Scientist: The target is a DUF211 domain-containing protein: MVEVSKISIRRLVLDTLKPREASLIELTKALCEVPGIDEVDTVVTEVDARTETVKVTIRGPDIDYEAAVKIINDHGTVIRSVDEVNVYKTSKPK

The starting nanobody, numbered sequentially like the target, is: QVQLQESGGGLVQAGGSLRLSCATSTHTDSTYDMAWFRQAPGKEREFVAVLFSSAGLTDYANSVKNRFTISRDNAKNTVYLQMNSLKPEDTAVYYCAAVKLPGRQDRPGNYDNWGQGTQVTVSS

Predicted complex (target, then binder):
Amino acid sequence: MVEVSKISIRRLVLDTLKPREASLIELTKALCEVPGIDEVDTVVTEVDARTETVKVTIRGPDIDYEAAVKIINDHGTVIRSVDEVNVYKTSKPK
Amino acid sequence: QVQLQESGGGLVQAGGSLRLSCATSTHTDSTYDMAWFRQAPGKEREFVAVLFSSAGLTDYANSVKNRFTISRDNAKNTVYLQMNSLKPEDTAVYYCAAVKLPGRQDRPGNYDNWGQGTQVTVSS
């Protein structure tokens, strides 16, 4: 039986900068629609005149970071930092 | 991968201004986060400013906030750093950097492409 190992991202915590006029709710929903993402939690941690700092936590079995970046950018938001990454390895006996 | 070349450095008195240019080999709007870093002798390369690939958003190191402005001219494939109210502690080699997939904006290791640097010297 040949084992096949895969390393997948299970959780990401992002520090992001969002224009005040961009919808937090729509961003959060759009991220959750990405295949491999099961949950998205967004928290506004700082509010300035034109922007908000938003902590974005993404959970799922196989998070596609590039896809998440695209969704975030499409909603007028930018990633300042990847603050936490959790990965896991699966061994599939077959 | 994008080629980067800085220019516009020189000698200036404290309180003066300089504008640095970073010529890019391709369009960077919507594709690259563009950043400036600087390195003084004997010190680590430190973050100065970033212009994000989308939304026109920017961010700055606290030490340069309200004095420096990063901008882009897409027609000229050029990123600028306007430096006002210069201080002797701003003396450094200034580097332009680019990345497609962000990690930590303030870490040199986040950036895939670098210019050769341009010297800025601010005299008292």

Colleague: Every structure and binding outcome here is a prediction, with no measured affinity behind it.

Scientist: What does Leu101Ile/Arg104Asn do in the binder's CDR3? Leu101 rests against the target's helical Tyr65 and Glu66, while Arg104 only grazes target residues Arg80 to Asp83.

Colleague: Computed binding goes up sharply, and this mutant becomes the parent. Ile101 keeps the helix contacts. Asn104 sits against target Ser81 and hydrogen-bonds to the Val82 backbone, while binder Gly103 loses its backbone bond to Val82. A short amide may suit that strand better than arginine, but neither substitution is tested alone.

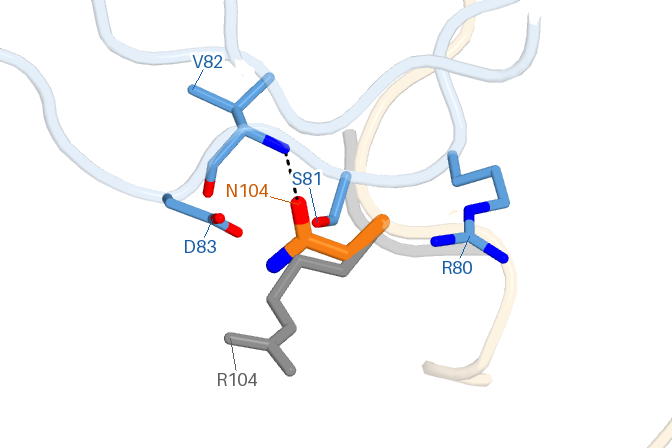
Arg104Asn beside target Arg80, Ser81, Val82 and Asp83, with the old side chain gray, the new one orange and target residues blue. Dashes in these pictures mark polar contacts in a single prediction; the discussion ignores those that don't recur across predictions.

Scientist: And Pro102Lys? This proline contacts target Val69 and Ile79, and its backbone hydrogen-bonds to target Tyr65.

Colleague: It is expected to hurt badly, and the binder can no longer be placed reliably. Lysine probably suits that hydrophobic patch poorly, and losing the proline ring may also loosen the loop.

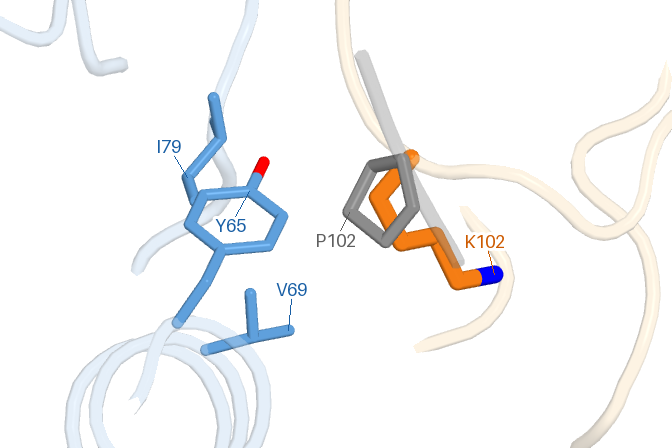
Pro102Lys with target Tyr65, Val69 and Ile79.

Scientist: What about Ser54Val/Asn104Phe? Ser54, in CDR2, just brushes target Asn73 and Val78, and Asn104 has its contacts with target Ser81 and Val82.

Colleague: Computed binding goes down. Val54 meets target Asn73, Gly76 and Val78, Phe104 lies on target Ser81 and Val82, and binder Gly103 regains its backbone bond. However, the Asn104 hydrogen bond disappears and Pro102 leaves target Ile79. Those losses may outweigh the added packing, though either substitution could be responsible.

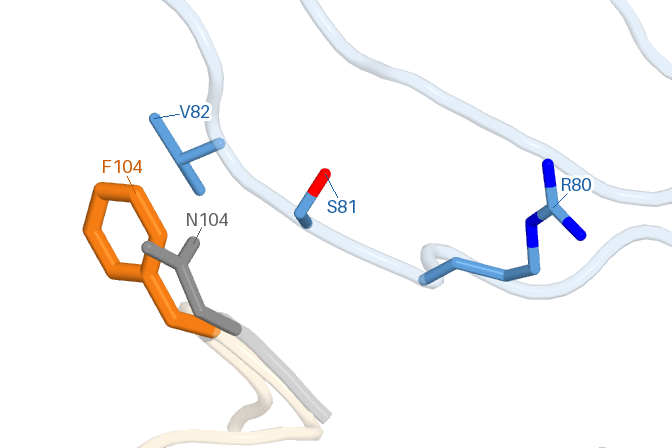
Asn104Phe with target Arg80, Ser81 and Val82.

Scientist: Phe52 in CDR2 lies against the target's strand residues Val78 and Arg80. How does Phe52Leu fare?

Colleague: Computed binding falls steeply, leaving no dependable pose. Leucine is still hydrophobic, so the position seems to need more than that, perhaps a broad, flat ring to cover the valine and the arginine's aliphatic stem.

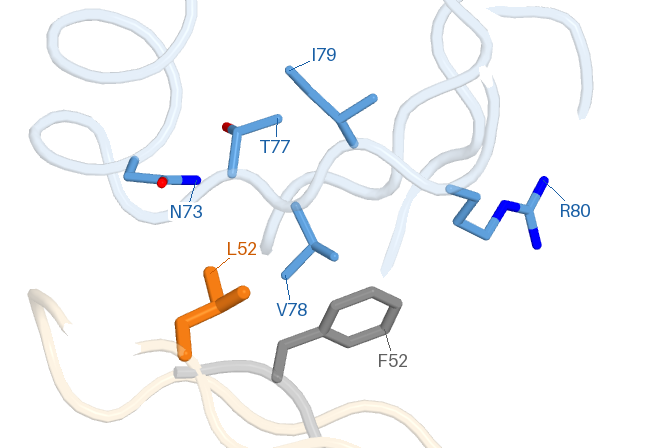
Phe52Leu with nearby target residues, including Val78, Ile79 and Arg80.

Scientist: And Phe52Tyr/Gly103Val? Phe52 has those same contacts, while Gly103 only skims target Tyr65 and the strand from Ile79 to Val82.

Colleague: The pair is expected to hurt a great deal, and its placement is uncertain. The added hydroxyl may lack a partner, or the beta-branched valine may strain the CDR3 backbone. The two effects can't be separated.

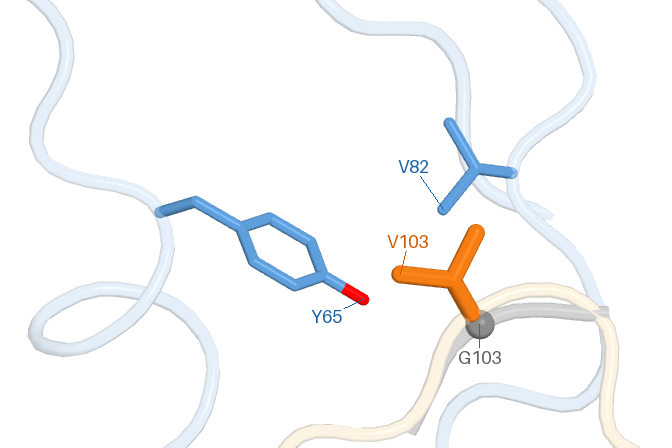
Gly103Val with target Tyr65 and Val82.

Scientist: What happens with Ser54Leu/Leu57Gly? Ser54 has only marginal contacts, and Leu57, also in CDR2, nestles against target Leu17, Pro19 and Val78.

Colleague: There is a large drop in computed binding, with no trustworthy complex to inspect. Glycine removes the side chain covering that hydrophobic patch, which is a plausible cause, although Leu54 may contribute.

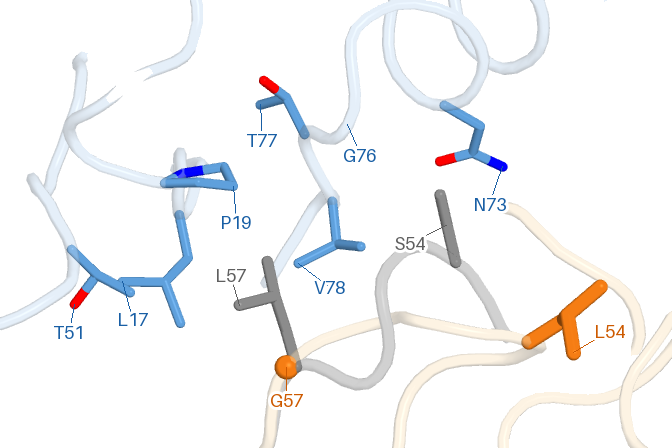
Ser54Leu/Leu57Gly laid onto the parent's pose, near target Leu17, Pro19, Asn73 and Val78.

Scientist: Binder Ser53 scarcely reaches target Asn73. What does Ser53Leu do?

Colleague: It is expected to help, and it is carried into the parent. Leu53 makes no consistent contact with the target, so the contacts don't explain the gain. An effect on the shape of CDR2 is possible, but that is a guess.

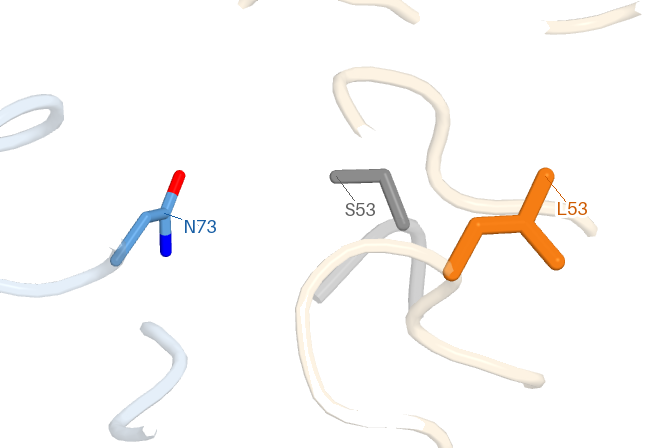
Ser53Leu with target Asn73.

Scientist: How about Gly103Trp, at the glycine that lightly touches target Tyr65 and the strand around Val82?

Colleague: Computed binding goes up, so Trp103 joins the parent. Its backbone hydrogen-bonds to that of target Val82. Meanwhile, binder Phe52 and Asp59 stop packing against target Arg80, though the Asp59 salt bridge remains, and Pro102 eases off target Val69. Tryptophan may favor a loop shape that pairs with the strand. Since it fits, bulk alone is unlikely to explain the earlier mutant containing Val103.

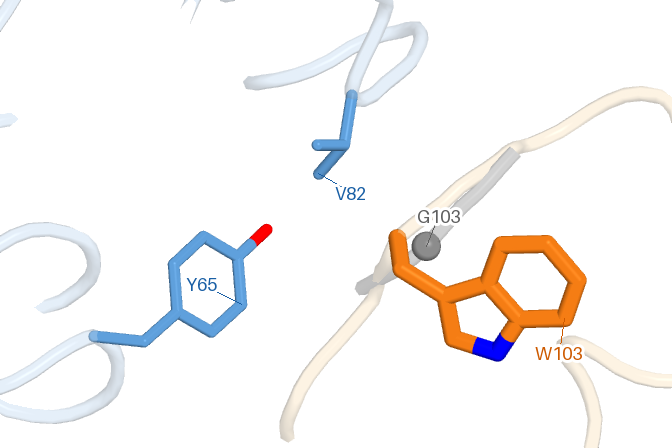
Gly103Trp with target Tyr65 and Val82.

Scientist: In this parent, Ser54 sits against the target's helical Asn73. What about Ser54Asp?

Colleague: That sends computed binding far down, and no reliable arrangement emerges. A carboxylate is costly to pull out of water, and the neighboring target residues Asn73, Thr77 and Val78 offer no positive charge in return, which may be the problem.

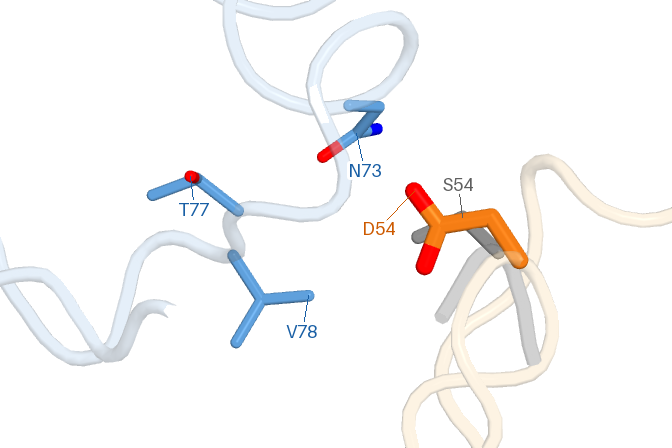
Ser54Asp laid onto the parent's pose, near target Asn73, Thr77 and Val78.

Scientist: And Phe52Asn/Leu57Phe? Both old residues contact target Val78, and Leu57 also covers target Leu17 and Pro19.

Colleague: Together they are expected to hurt severely, and the pose is unresolved. Asparagine replaces a hydrophobic ring with a small polar group, so the result fits a preference for phenylalanine at 52. Whether Phe57 would be tolerated alone is unknown.

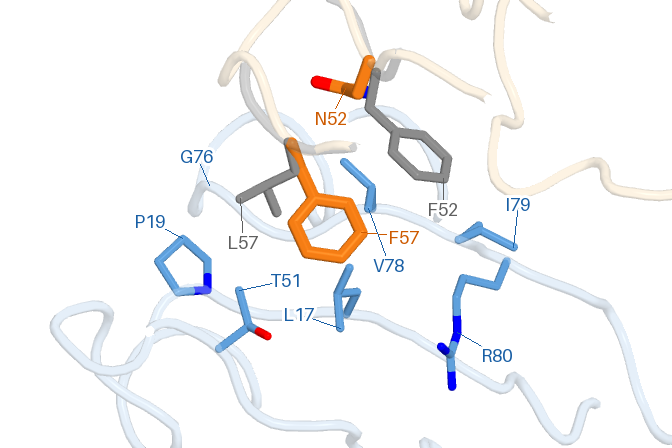
Phe52Asn/Leu57Phe laid onto the parent's pose, near target Leu17, Pro19, Val78 and Arg80.

Scientist: Binder Ala55 rests on Gly76, in a target loop. What does Ala55His give?

Colleague: Computed binding goes down a long way. Yet His55 touches target Asn73, Gly76 and Val78 and hydrogen-bonds to the Asn73 backbone, while binder Ser54 loses its contact with Asn73. These changes don't readily explain so large a drop. Perhaps fitting a polar ring where a methyl group sat costs more than the new contacts repay.

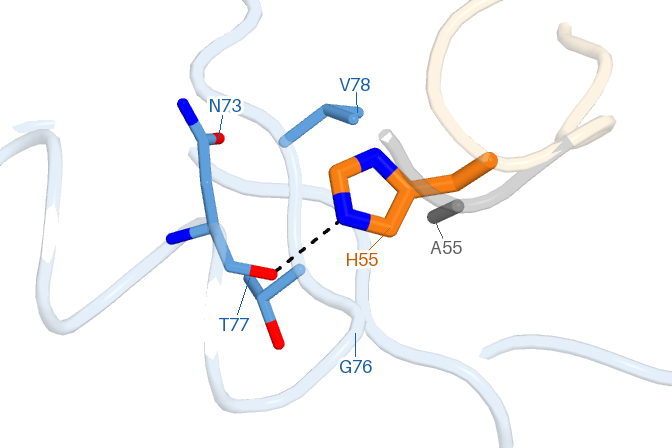
Ala55His with target Asn73, Gly76, Thr77 and Val78.

Scientist: What of Thr58Ile/Ile101Arg? Thr58 hardly contacts target Leu17, and Ile101 leans on target Tyr65 and Glu66.

Colleague: This mutant is expected to hurt greatly, and it has no well-defined pose. Arginine might look like a partner for Glu66, but nothing here supports a salt bridge. It may spoil the packing on the helix, or Ile58 may disturb CDR2.

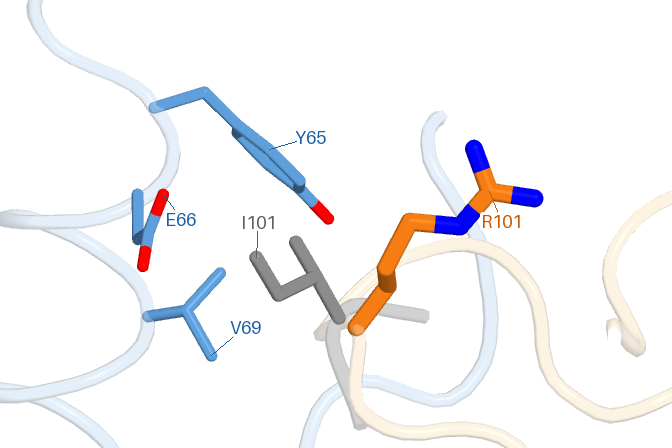
Ile101Arg laid onto the parent's pose, near target Tyr65, Glu66 and Val69.

Scientist: And Thr58Gly alone, at that same glancing contact with target Leu17?

Colleague: Computed binding plunges, with no credible placement of the binder. So faint a contact can't account for that. Threonine favors an extended backbone and may steady its binder neighbors Leu57 and Asp59, whereas glycine would let them move.

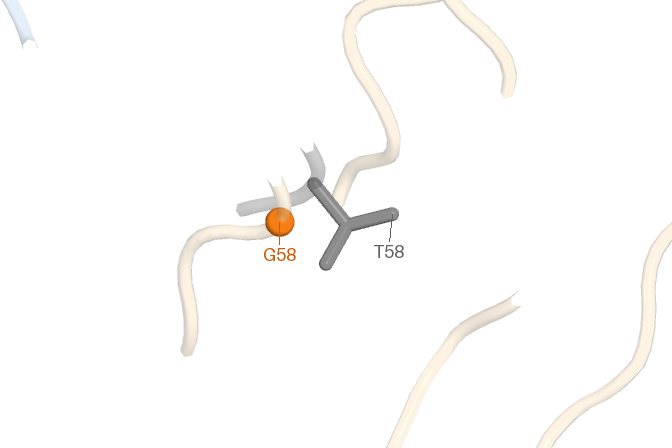
Thr58Gly, with no target residue close enough to be drawn.

Scientist: Gln105 in CDR3 lies along target Arg80, and their backbones share a hydrogen bond. How does Gln105Tyr do?

Colleague: It is expected to hurt. Tyr105 keeps both interactions, binder Leu57 gains contact with target Thr51, and Trp103 settles against target Val82. But the salt bridge from binder Asp59 to Arg80 is lost, which suggests that this charge pair is worth more than the extra packing.

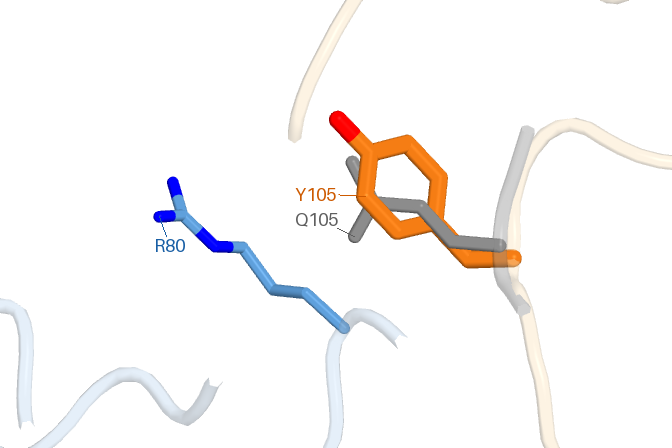
Gln105Tyr with target Arg80.

Scientist: What about Thr58Asp/Asp59Pro? Thr58 is just within reach of target Leu17, and Asp59 makes that salt bridge.

Colleague: Computed binding drops heavily, and the contacts can't be read with confidence. Proline removes the charge and restricts the backbone, and an aspartate one position earlier apparently doesn't compensate. Losing Thr58 could also matter in itself, as Thr58Gly suggests.

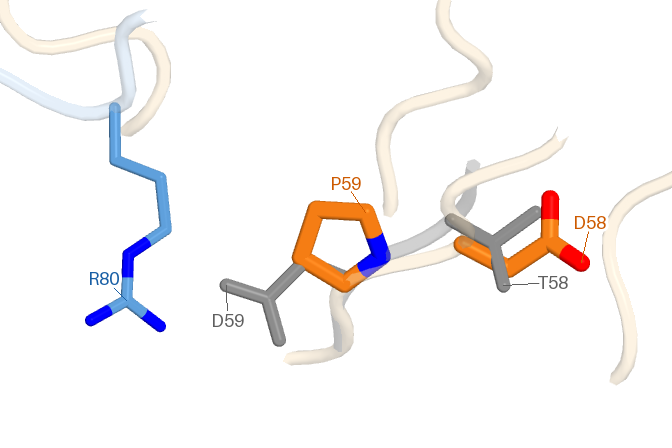
Thr58Asp/Asp59Pro laid onto the parent's pose, near target Arg80.

Scientist: And Leu57Arg/Ile101Glu? Leu57 covers target Leu17, Pro19 and Val78, while Ile101 meets target Tyr65 and Glu66.

Colleague: The combination is expected to hurt substantially, and no convincing pose remains. Arginine would bring a charge onto a hydrophobic patch, and glutamate would sit near the like-charged Glu66. Either could be enough.

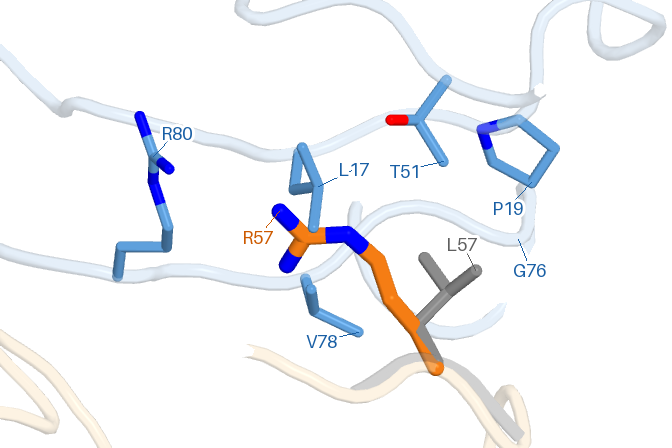
Leu57Arg laid onto the parent's pose, near target Leu17, Pro19, Thr51 and Val78.

Scientist: Which design comes out best overall?

Colleague: The one carrying Ser53Leu/Leu101Ile/Gly103Trp/Arg104Asn. Its computed binding is far above that of the starting nanobody, and its interface is predicted with confidence.

Its sequence is: QVQLQESGGGLVQAGGSLRLSCATSTHTDSTYDMAWFRQAPGKEREFVAVLFLSAGLTDYANSVKNRFTISRDNAKNTVYLQMNSLKPEDTAVYYCAAVKIPWNQDRPGNYDNWGQGTQVTVSS

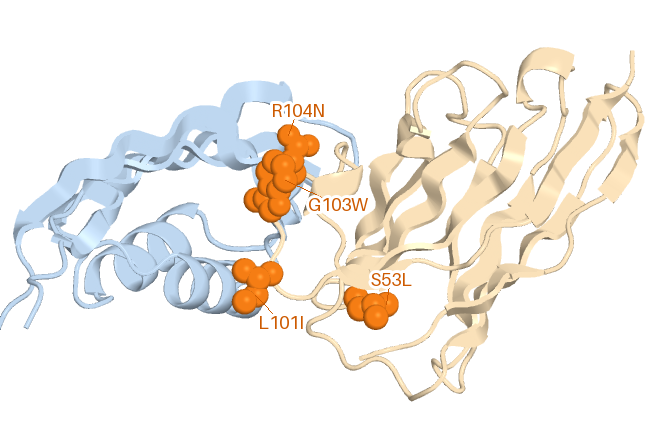
The whole final complex, with the target pale blue, the binder pale orange and the side chains that differ from the start as orange spheres.

Scientist: So what does this target want from a binder?

Colleague: The predictions favor two loops working around the target strand from Val78 to Val82. In CDR2, they favor phenylalanine at 52 against target Val78, and leucine at 57 over target Leu17, Pro19 and Val78. Small, uncharged Ser54 and Ala55 suit the close approach to target Asn73 and Gly76, and Asp59 supplies a negative charge for target Arg80. Leu53 and Thr58 are favored too, despite little direct contact.

In CDR3, they favor an aliphatic residue at 101 and proline at 102 against the target helix at Tyr65. Trp103 and Gln105 make backbone hydrogen bonds to target Val82 and Arg80, with compact Asn104 beside target Ser81. The preferences at binder positions 57, 101 and 104 are less certain, because those change only in double mutants.

The predictions argue against new charges at the binder's packing positions, replacing Phe52 or Pro102, a bulky ring at 55, glycine at 57 or 58, and extra packing that comes at the expense of the salt bridge to target Arg80.